Designing a minibinder for a DUF1995 domain protein

How can a small protein grip a surface where oily side chains lie among charged ones? Covering nonpolar groups pays, but a polar group that loses its water needs a new partner. That is the problem at this site on a DUF1995 domain-containing protein from Trebouxiophyceae algae.

The target sequence is: MRVISEFPCQKPLCQLCPQRTVSQRVSDRSIPSGKPRRPAQRFTARASERDGAVSSRDPDTAAAPATPPEDVEIPTKLNNIPHTHYIREFFYEEATRATKQALSAGKQRITLRVTIPELNPEMDVFRVGTLLEMVREMAVGLAQDGQRVKVSVQQAMGQGVFQGLPLSLSGVRRIMEAMDWGDAEDFVGFGNVGANQIDDSQYYILIAPQNVVGTTIMTNLQEMVDAAEEQGKSVILINPKLVDIPSSGGVMGVRGRKERMDFATSFDSAYHFRLLYLSSAMMYPIMGCLRHVHGEPWQVYRRADVGRKQEEYQLLGTYELEPSSGEITKLFQDNQKQREQESRAGKAWWQS

The starting 87-residue binder, our first reference, is: PKVKVFRDVDGNGRLVVIMLVKVRGKEFLFVIKANRPFSDEEAEELVEKVREKSEEFLEKHDSPEVIEELRRLLSTDDVRVYVHDMS

Modelled complex:
């Protein structure tokens, strides 16, 4: 049994989703410290609500770190499309809060990777409207501090494509300019990618910046980040795809490759959420999720059936750094073995 | 209800018509993909037809519950219509 970090795609499509290859490393798991929390019970007071104090908890739960919320209730039914308002709002609020936490910690180059089905461009259910709705909620949240926000999409030189979208990159820009920005209307601007795009805005949100066939974004992006950092401003990448793509003869693949890789990995993760799937299943049932918020440990959850055809996400383990696909796979395998030894019912732990 | 319509192309160069609909505080994105190549004249005719039909329909049916019916009204053999709820 192999757990994968993204919805599996046919091999030709995997070349269009480069960020997933980094999370496919196989390595031995780290053993999670202590017993996982019992997420099926209910939320308890979050540690962040009790700053500077660690109270005794149920003996079946690990002591909460000072920052991470241990009682996060992950929304269920994430395969149900379209996503409900409740589901979408949960992720928008998390993304916005996590971004603010990273910015308050002084981070100037950060990433968000949110690949719920409606935000996963490899899925036929990907919706550009949901992506732009999330960007709008983030811009509203950032503008509440009185700061200007610039939302950037790379210029569509040739055929820029969001995988699974019927739109060009310039089409995305036109939708952004036409949509209702609500309370952020007077604080939001629009632009492209490059050093000359840094103006009086404090925050620069780049939507799915990506290398495309024949054109790399890396030079313009690096110049933009350098310009922003020089002026004390911040660059925020949403679902970036910065893996090298051979353009015509390997010049980009040879010269400067190390520098491009170092740059691509220099961003701090502000927010990460992705679904975990059983790679051997034709149905691709949700096995669990990987979640990270800046300042908190990385969390791996299992999706479990709990009485009366209800489901919930149960925390299986935490990690200081993003766990490898091998560590995640081992965590699920060990949990499945333990549950099979404890259960005569024979239901697999990944059934809904 | 408010309607904004404009044209675009997809990654394969096929015509796409984009429409934003706002009705009773809810916003919907329509993506109308051509199933075949369109000339510039055909594209402009489609943009105008989409705008006119949508404005007439929504003036009579000011409710977000009829958005699926609008999608069906706009569908033809030459296009496929997708709707995104942006609310």
């Amino acid at each position: 049994m192999r757990v994968i970090s993204e919805f599996p795609c046919q091999k030709p499509l995997c070349q269009l989703c480069p960020q997933r290859t980094v999370s496919q490393r196989v390595s031995d798991r780290s053993i999670p410290s202590g017993k996982p929390r019992r997420p099926a019970q209910r939320f308890t007071a979050r540690a962040s609500e009790r700053d500077g104090a660690v109270s005794s908890r149920d003996p079946d739960t690990a002591a909460a770190p000072a920052t991470p919320p241990e009682d996060v209730e992950i929304p269920t039914k994430l395969n149900n499309i379209p996503h409900t308002h409740y589901i979408r709002e949960f992720f928008y609020e998390e993304a916005t809060r996590a971004t603010k936490q990273a910015l308050s910690a002084g981070k100037q180059r950060i990433t968000l990777r949110v690949t719920i089905p409606e935000l996963n461009p490899e899925m036929d259910v990907f919706r550009v409207g949901t992506l732009l709705e999330m960007v709008r909620e983030m811009a509203v949240g950032l503008a509440q501090d009185g700061q200007r926000v610039k939302v950037s999409v790379q210029q569509a030189m040739g055929q820029g494509v969001f995988q699974g979208l019927p739109l060009s990159l310039s089409g995305v820009r036109r939708i952004m300019e036409a949509m209702d920005w609500g309370d952020a209307e007077d604080f939001v601007g629009f632009g492209n990618v490059g050093a000359n795009q840094i103006d009086d805005s404090q925050y620069y949100i780049l939507i799915a910046p990506q290398n495309v066939v024949g054109t790399t974004i890396m030079t313009n992006l690096q110049e933009m980040v350098d310009a922003a950092e020089e002026q004390g401003k911040s660059v925020i990448l949403i679902n970036p795809k910065l893996v090298d793509i051979p353009s015509s003869g390997g010049v980009m693949g040879v010269r400067g490759r190390k520098e491009r890789m170092d740059f691509a990995t220099s961003f701090d993760s502000a927010y990460h959420f992705r679904l975990l799937y059983l790679s051997s299943a034709m149905m691709y049932p949700i096995m669990g999720c990987l979640r990270h918020v800046h300042g908190e440990p990385w969390q791996v959850y299992r999706r479990a059936d709990v009485g009366r055809k209800q489901e919930e996400y149960q925390l299986l383990g935490t990690y200081e750094l993003e766990p490898s696909s091998g560590e995640i796979t081992k965590l699920f395998q060990d949990n499945q073995k333990q549950r099979e030894q404890e259960s005569r019912a024979g239901k697999a732990w990944w059934q809904s | 209800p408010k309607v904004k319509v404009f044209r675009d192309v997809d990654g394969n160069g096929r015509l796409v018509v984009i429409m934003l609909v706002k009705v009773r505080g809810k916003e919907f994105l329509f993506v109308i993909k051509a199933n075949r190549p369109f000339s510039d004249e055909e594209a402009e005719e489609l943009v105008e037809k989409v705008r006119e039909k949508s404005e007439e329909f929504l003036e009579k049916h000011d409710s977000p519950e009829v958005i699926e019916e609008l999608r069906r009204l706009l569908s033809t053999d030459d296009v496929r219509v997708y709707v995104h709820d942006m609310s």

All structures and binding changes here are computed, not measured. Each mutant is made from the reference, the best design so far, and compared with it.

What happens with K33Q, H84N and D85N, all in the binder's strands? The mutant is predicted to improve binding and becomes the reference. Asn84 keeps histidine's contact with target Gly129, adds Arg127 and hydrogen-bonds to Thr130, a plausible source of the gain. Gln33 still rests on target Pro166, while Asn85 loses a backbone hydrogen bond to target Arg88.

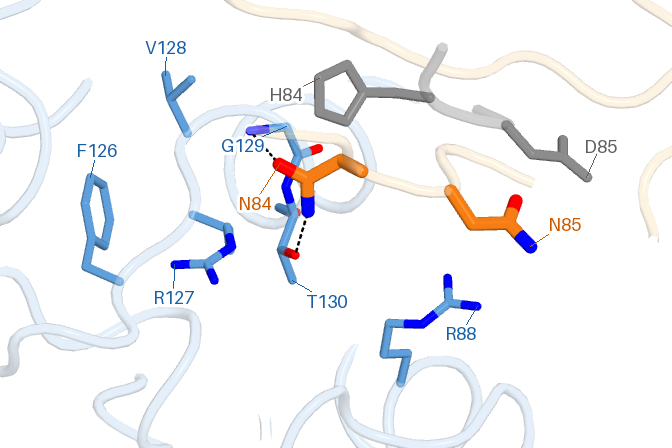
H84N and D85N near target Arg88, Arg127 and Thr130, with old side chains gray, new ones orange and target residues blue. These views use one predicted model apiece and draw its polar contacts as dashes; the discussion ignores those that don't recur across predictions.

What about N12H and T76W in loops, with R71W in the second helix? Predicted binding is about the same, so the reference stays. The binder shifts, His12 hydrogen-bonds to target Gln159, and Trp71 finds target Val22, while position 76 remains unengaged. New contacts alone do not guarantee a gain.

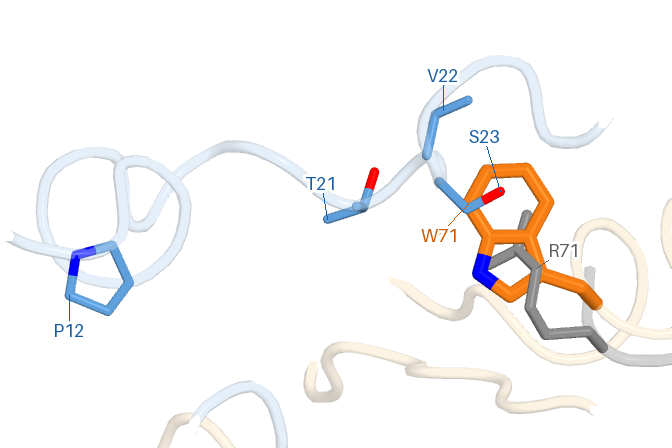
R71W near target Thr21, Val22 and Ser23.

How do the strand substitutions L20F, K22R and Y82F fare? They are computed to be unfavorable. Phe20 touches target Ala178 and Met179 as leucine did, but Arg22 loses lysine's salt bridge to target Asp180, and Phe82 leaves target Leu165. The binder moves, so even conservative swaps may disturb the fit.

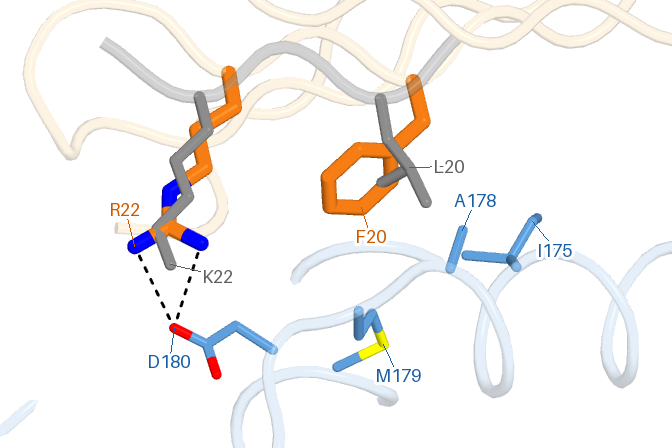
L20F and K22R beside target Ala178, Met179 and Asp180.

Suppose we make E27D, Y82V and S87T? This is a poorer predicted binder. Glu27, in the third strand, salt-bridges target Arg136, touches Met179 and hydrogen-bonds to the Asp180 backbone. The shorter Asp27 keeps only the bridge and lies near Asp180's like charge, a likely cost. Val82 trades target Leu165 for Arg127, and the terminal position 87 stays marginal.

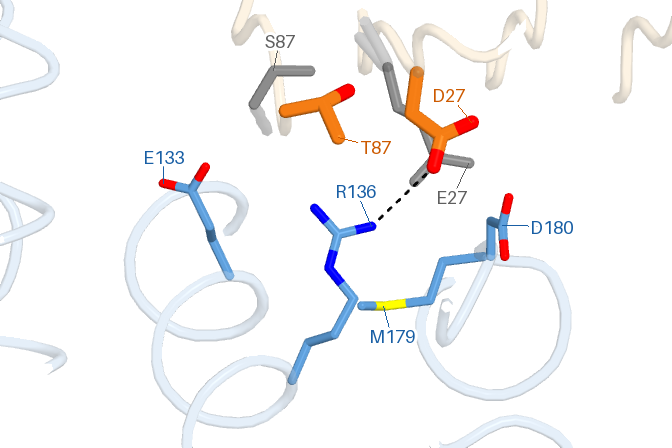
E27D and S87T near target Arg136, Met179 and Asp180.

Where do V9K, G11I and I18V take us? Predicted binding is stronger, and all three are carried forward. Lys9 only grazes target Leu167 and Ser168, and the loop residue Ile11 brushes Val161 as well as Gln159. Val18, in the second strand, keeps target Ile175 but gives up Leu167. These contacts do not readily explain the gain.

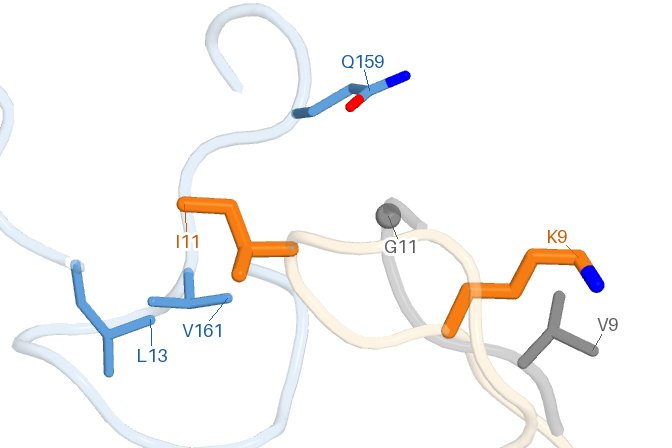
G11I and V9K near target Gln159 and Val161, with the old binder laid onto the new pose.

What do V31L and E45R do? The pair is expected to help and joins the reference. In the third strand, Val31 only skimmed target Val128 and Pro166, whereas the longer leucine settles against Leu167. Position 45, in the first helix, makes no lasting contact either way, so better nonpolar packing is the likelier explanation.

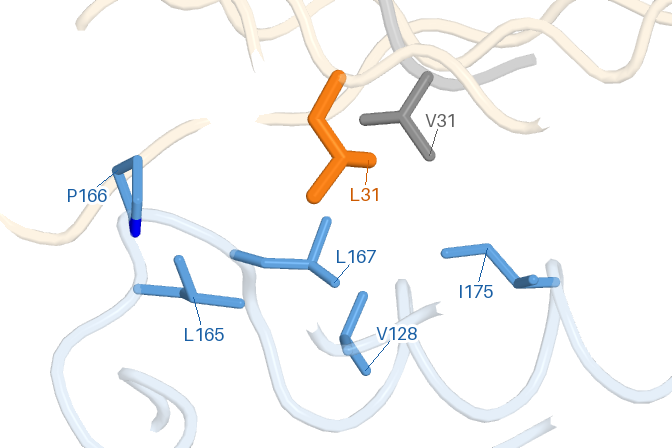
V31L among target Val128, Pro166 and Leu167.

Now consider F6E, E65D and R71Y: which way does binding go? Predicted binding is much weaker. Phe6, in the first strand, lay against target Arg174 and Ile175. Glu6 touches both and adds a salt bridge to Arg174, but the binder shifts, and a charge probably suits Ile175 poorly. Tyr71 removes a like-charge encounter with target Arg127, and position 65 remains uninvolved.

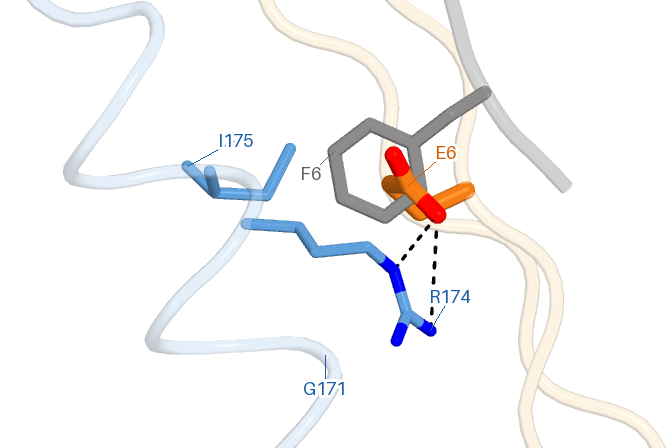
F6E beside target Arg174 and Ile175.

And if the substitutions are F6Y, L20V and E27N? They are predicted to impair binding severely, and the binder cannot be placed reliably. The original side chains covered target Ile175, Ala178 and Met179 and bridged to Arg136. An added hydroxyl, a shorter side chain and a lost charge could each contribute.

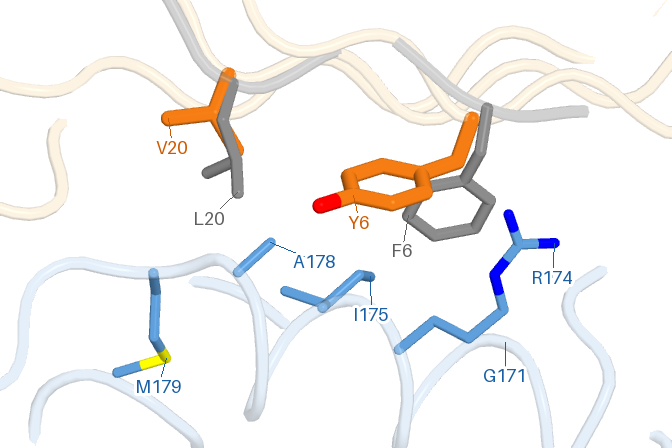
F6Y and L20V near target Ile175 and Met179, with the mutant laid onto the reference pose.

What follows from E27M, R80Q and M86V? The mutant is a far poorer predicted binder. Met27 retains none of glutamate's contacts. Near the binder's end, Val86 keeps target Gly129 and a backbone hydrogen bond to Arg136, but loses methionine's reach to Leu132 and Met179. Gln80 gives up only a faint touch on target Asp124, probably the smallest loss.

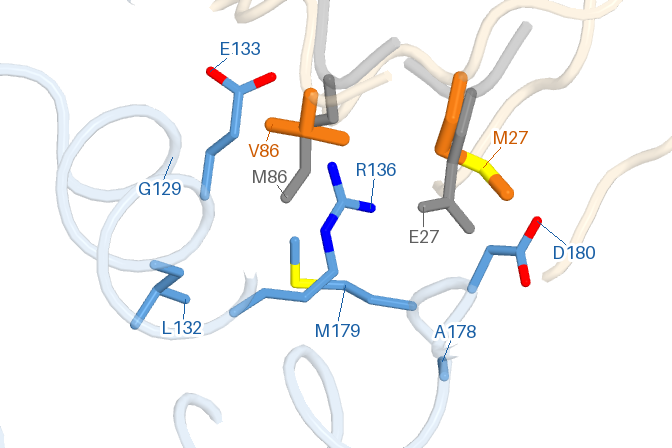
M86V and E27M near target Leu132, Arg136 and Met179.

How does the fourth strand respond to Y82I and N85A? Predicted binding is essentially unchanged, and the reference stands. Ile82 loses tyrosine's contacts with target Leu165 and Pro166. Ala85 loses the backbone hydrogen bond to target Arg88 that Asn85 makes in the current reference. Both interactions appear dispensable.

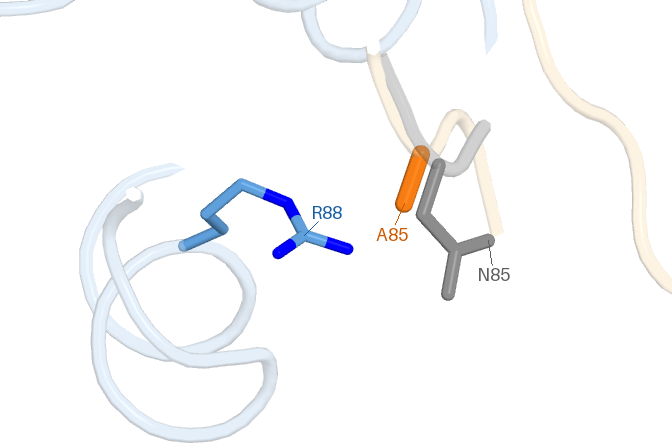
N85A beside target Arg88.

What should we expect of D8V with L20F? The combination is expected to hurt. Asp8, in the first strand, hydrogen-bonded to both the side chain and backbone of target Ser168. Valine cannot do this and leans on target Gly171 and Arg174 instead. Phe20 adds target Ile175 as the binder shifts, but the new contacts apparently fail to compensate.

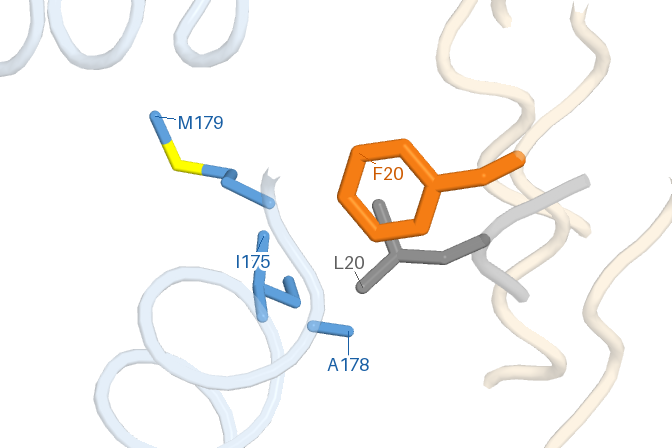
L20F against target Ile175, Ala178 and Met179.

Take D8F and Q33R next: what results? They are computed to be strongly unfavorable. Phe8 exchanges the hydrogen bonds to target Ser168 for contact with Leu167 and Gly171, while Arg33 moves from target Pro166 to Leu165. The binder is displaced, again suggesting that nonpolar contact cannot replace Asp8's bonds.

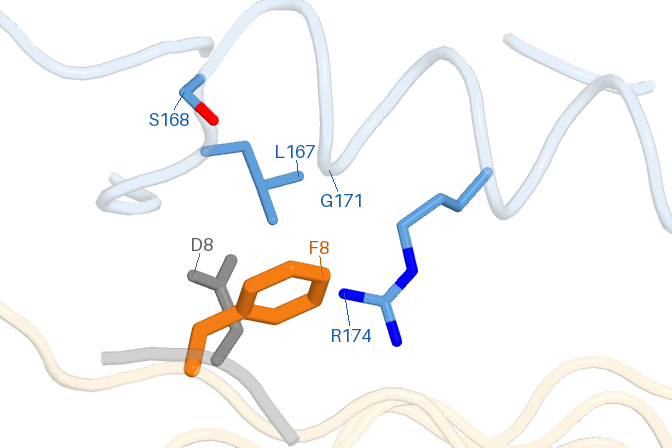
D8F among target Leu167, Ser168 and Gly171.

What of F6D, D8Q and K22Y together? Predicted binding is far weaker, with no trustworthy placement of the binder. The substitutions remove the ring against target Ile175, the carboxylate at Ser168 and the positive charge beside Asp180. Any of these losses might be responsible.

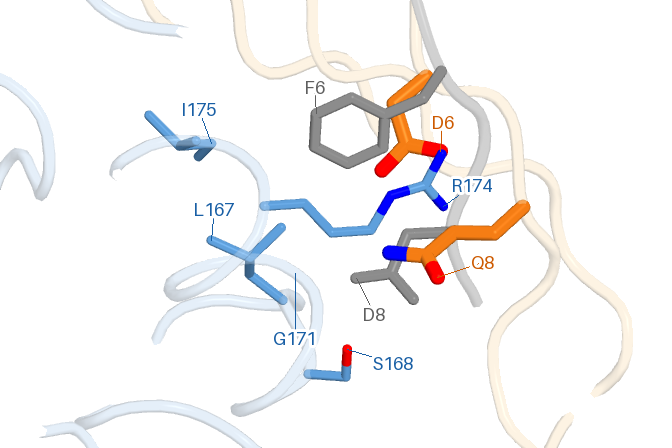
D8Q and F6D near target Ser168 and Ile175, with the mutant laid onto the reference pose.

How do L29R and E65D compare with the reference? They are expected to hurt greatly, and the binder's position becomes uncertain. Leu29, in the third strand, sat against target Ile175, while Glu65 had no lasting contact. Putting arginine's charge in that oily patch is the likelier cause.

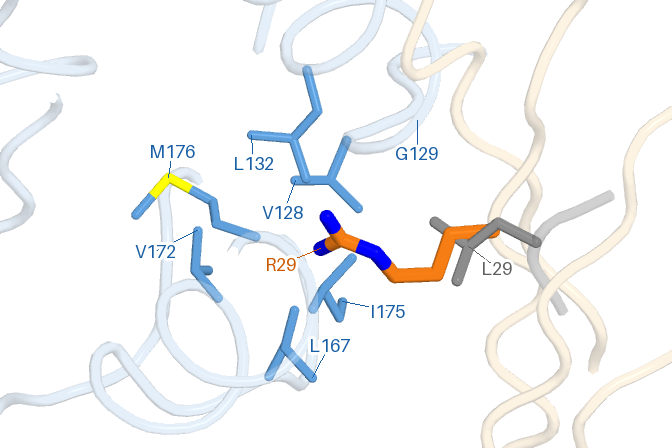
L29R near target Leu132, Leu167 and Ile175, with the mutant laid onto the reference pose.

What comes of K4W and E27V? This is a much poorer predicted binder. Lys4, in the first strand, hydrogen-bonded to the backbone of target Ala178, and Glu27 engaged target Arg136, Met179 and Asp180. Neither replacement holds a contact, and the binder shifts, probably for want of those polar anchors.

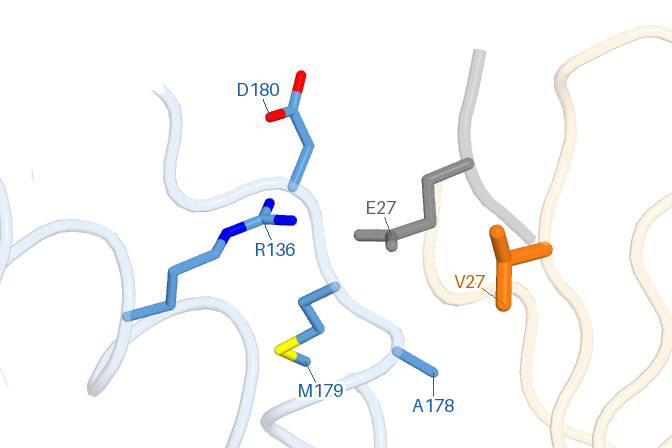
E27V near target Arg136, Met179 and Asp180.

The best design therefore carries V9K, G11I, I18V, V31L, K33Q, E45R, H84N and D85N. It is a far better predicted binder than the start, with a confidently modelled interface.

Its sequence is: PKVKVFRDKDINGRLVVVMLVKVRGKEFLFLIQANRPFSDEEAERLVEKVREKSEEFLEKHDSPEVIEELRRLLSTDDVRVYVNNMS

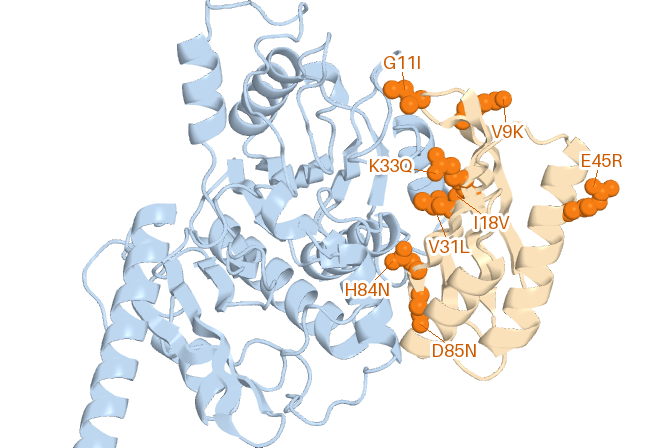
The final complex, with the target pale blue, the binder pale orange and side chains that differ from the start as orange spheres.

So what does this target want? The predictions favor a nonpolar center: binder Phe6, Val18 and Leu29 on target Ile175, binder Leu31 on target Leu167, and binder Leu20 and Met86 on target Met179. Around it they favor well-matched polar groups: binder Asp8 for target Ser168, Asn84 for Thr130, Lys22 for Asp180, Lys4 for the Ala178 backbone and Glu27 for Arg136. Binder positions 82 and 85 seem more tolerant.

The predictions argue against charges at binder positions 6 and 29, nonpolar residues at 8, resizing Leu20, and shortening or neutralizing Glu27. Because substitutions always came in groups, each preference remains an inference.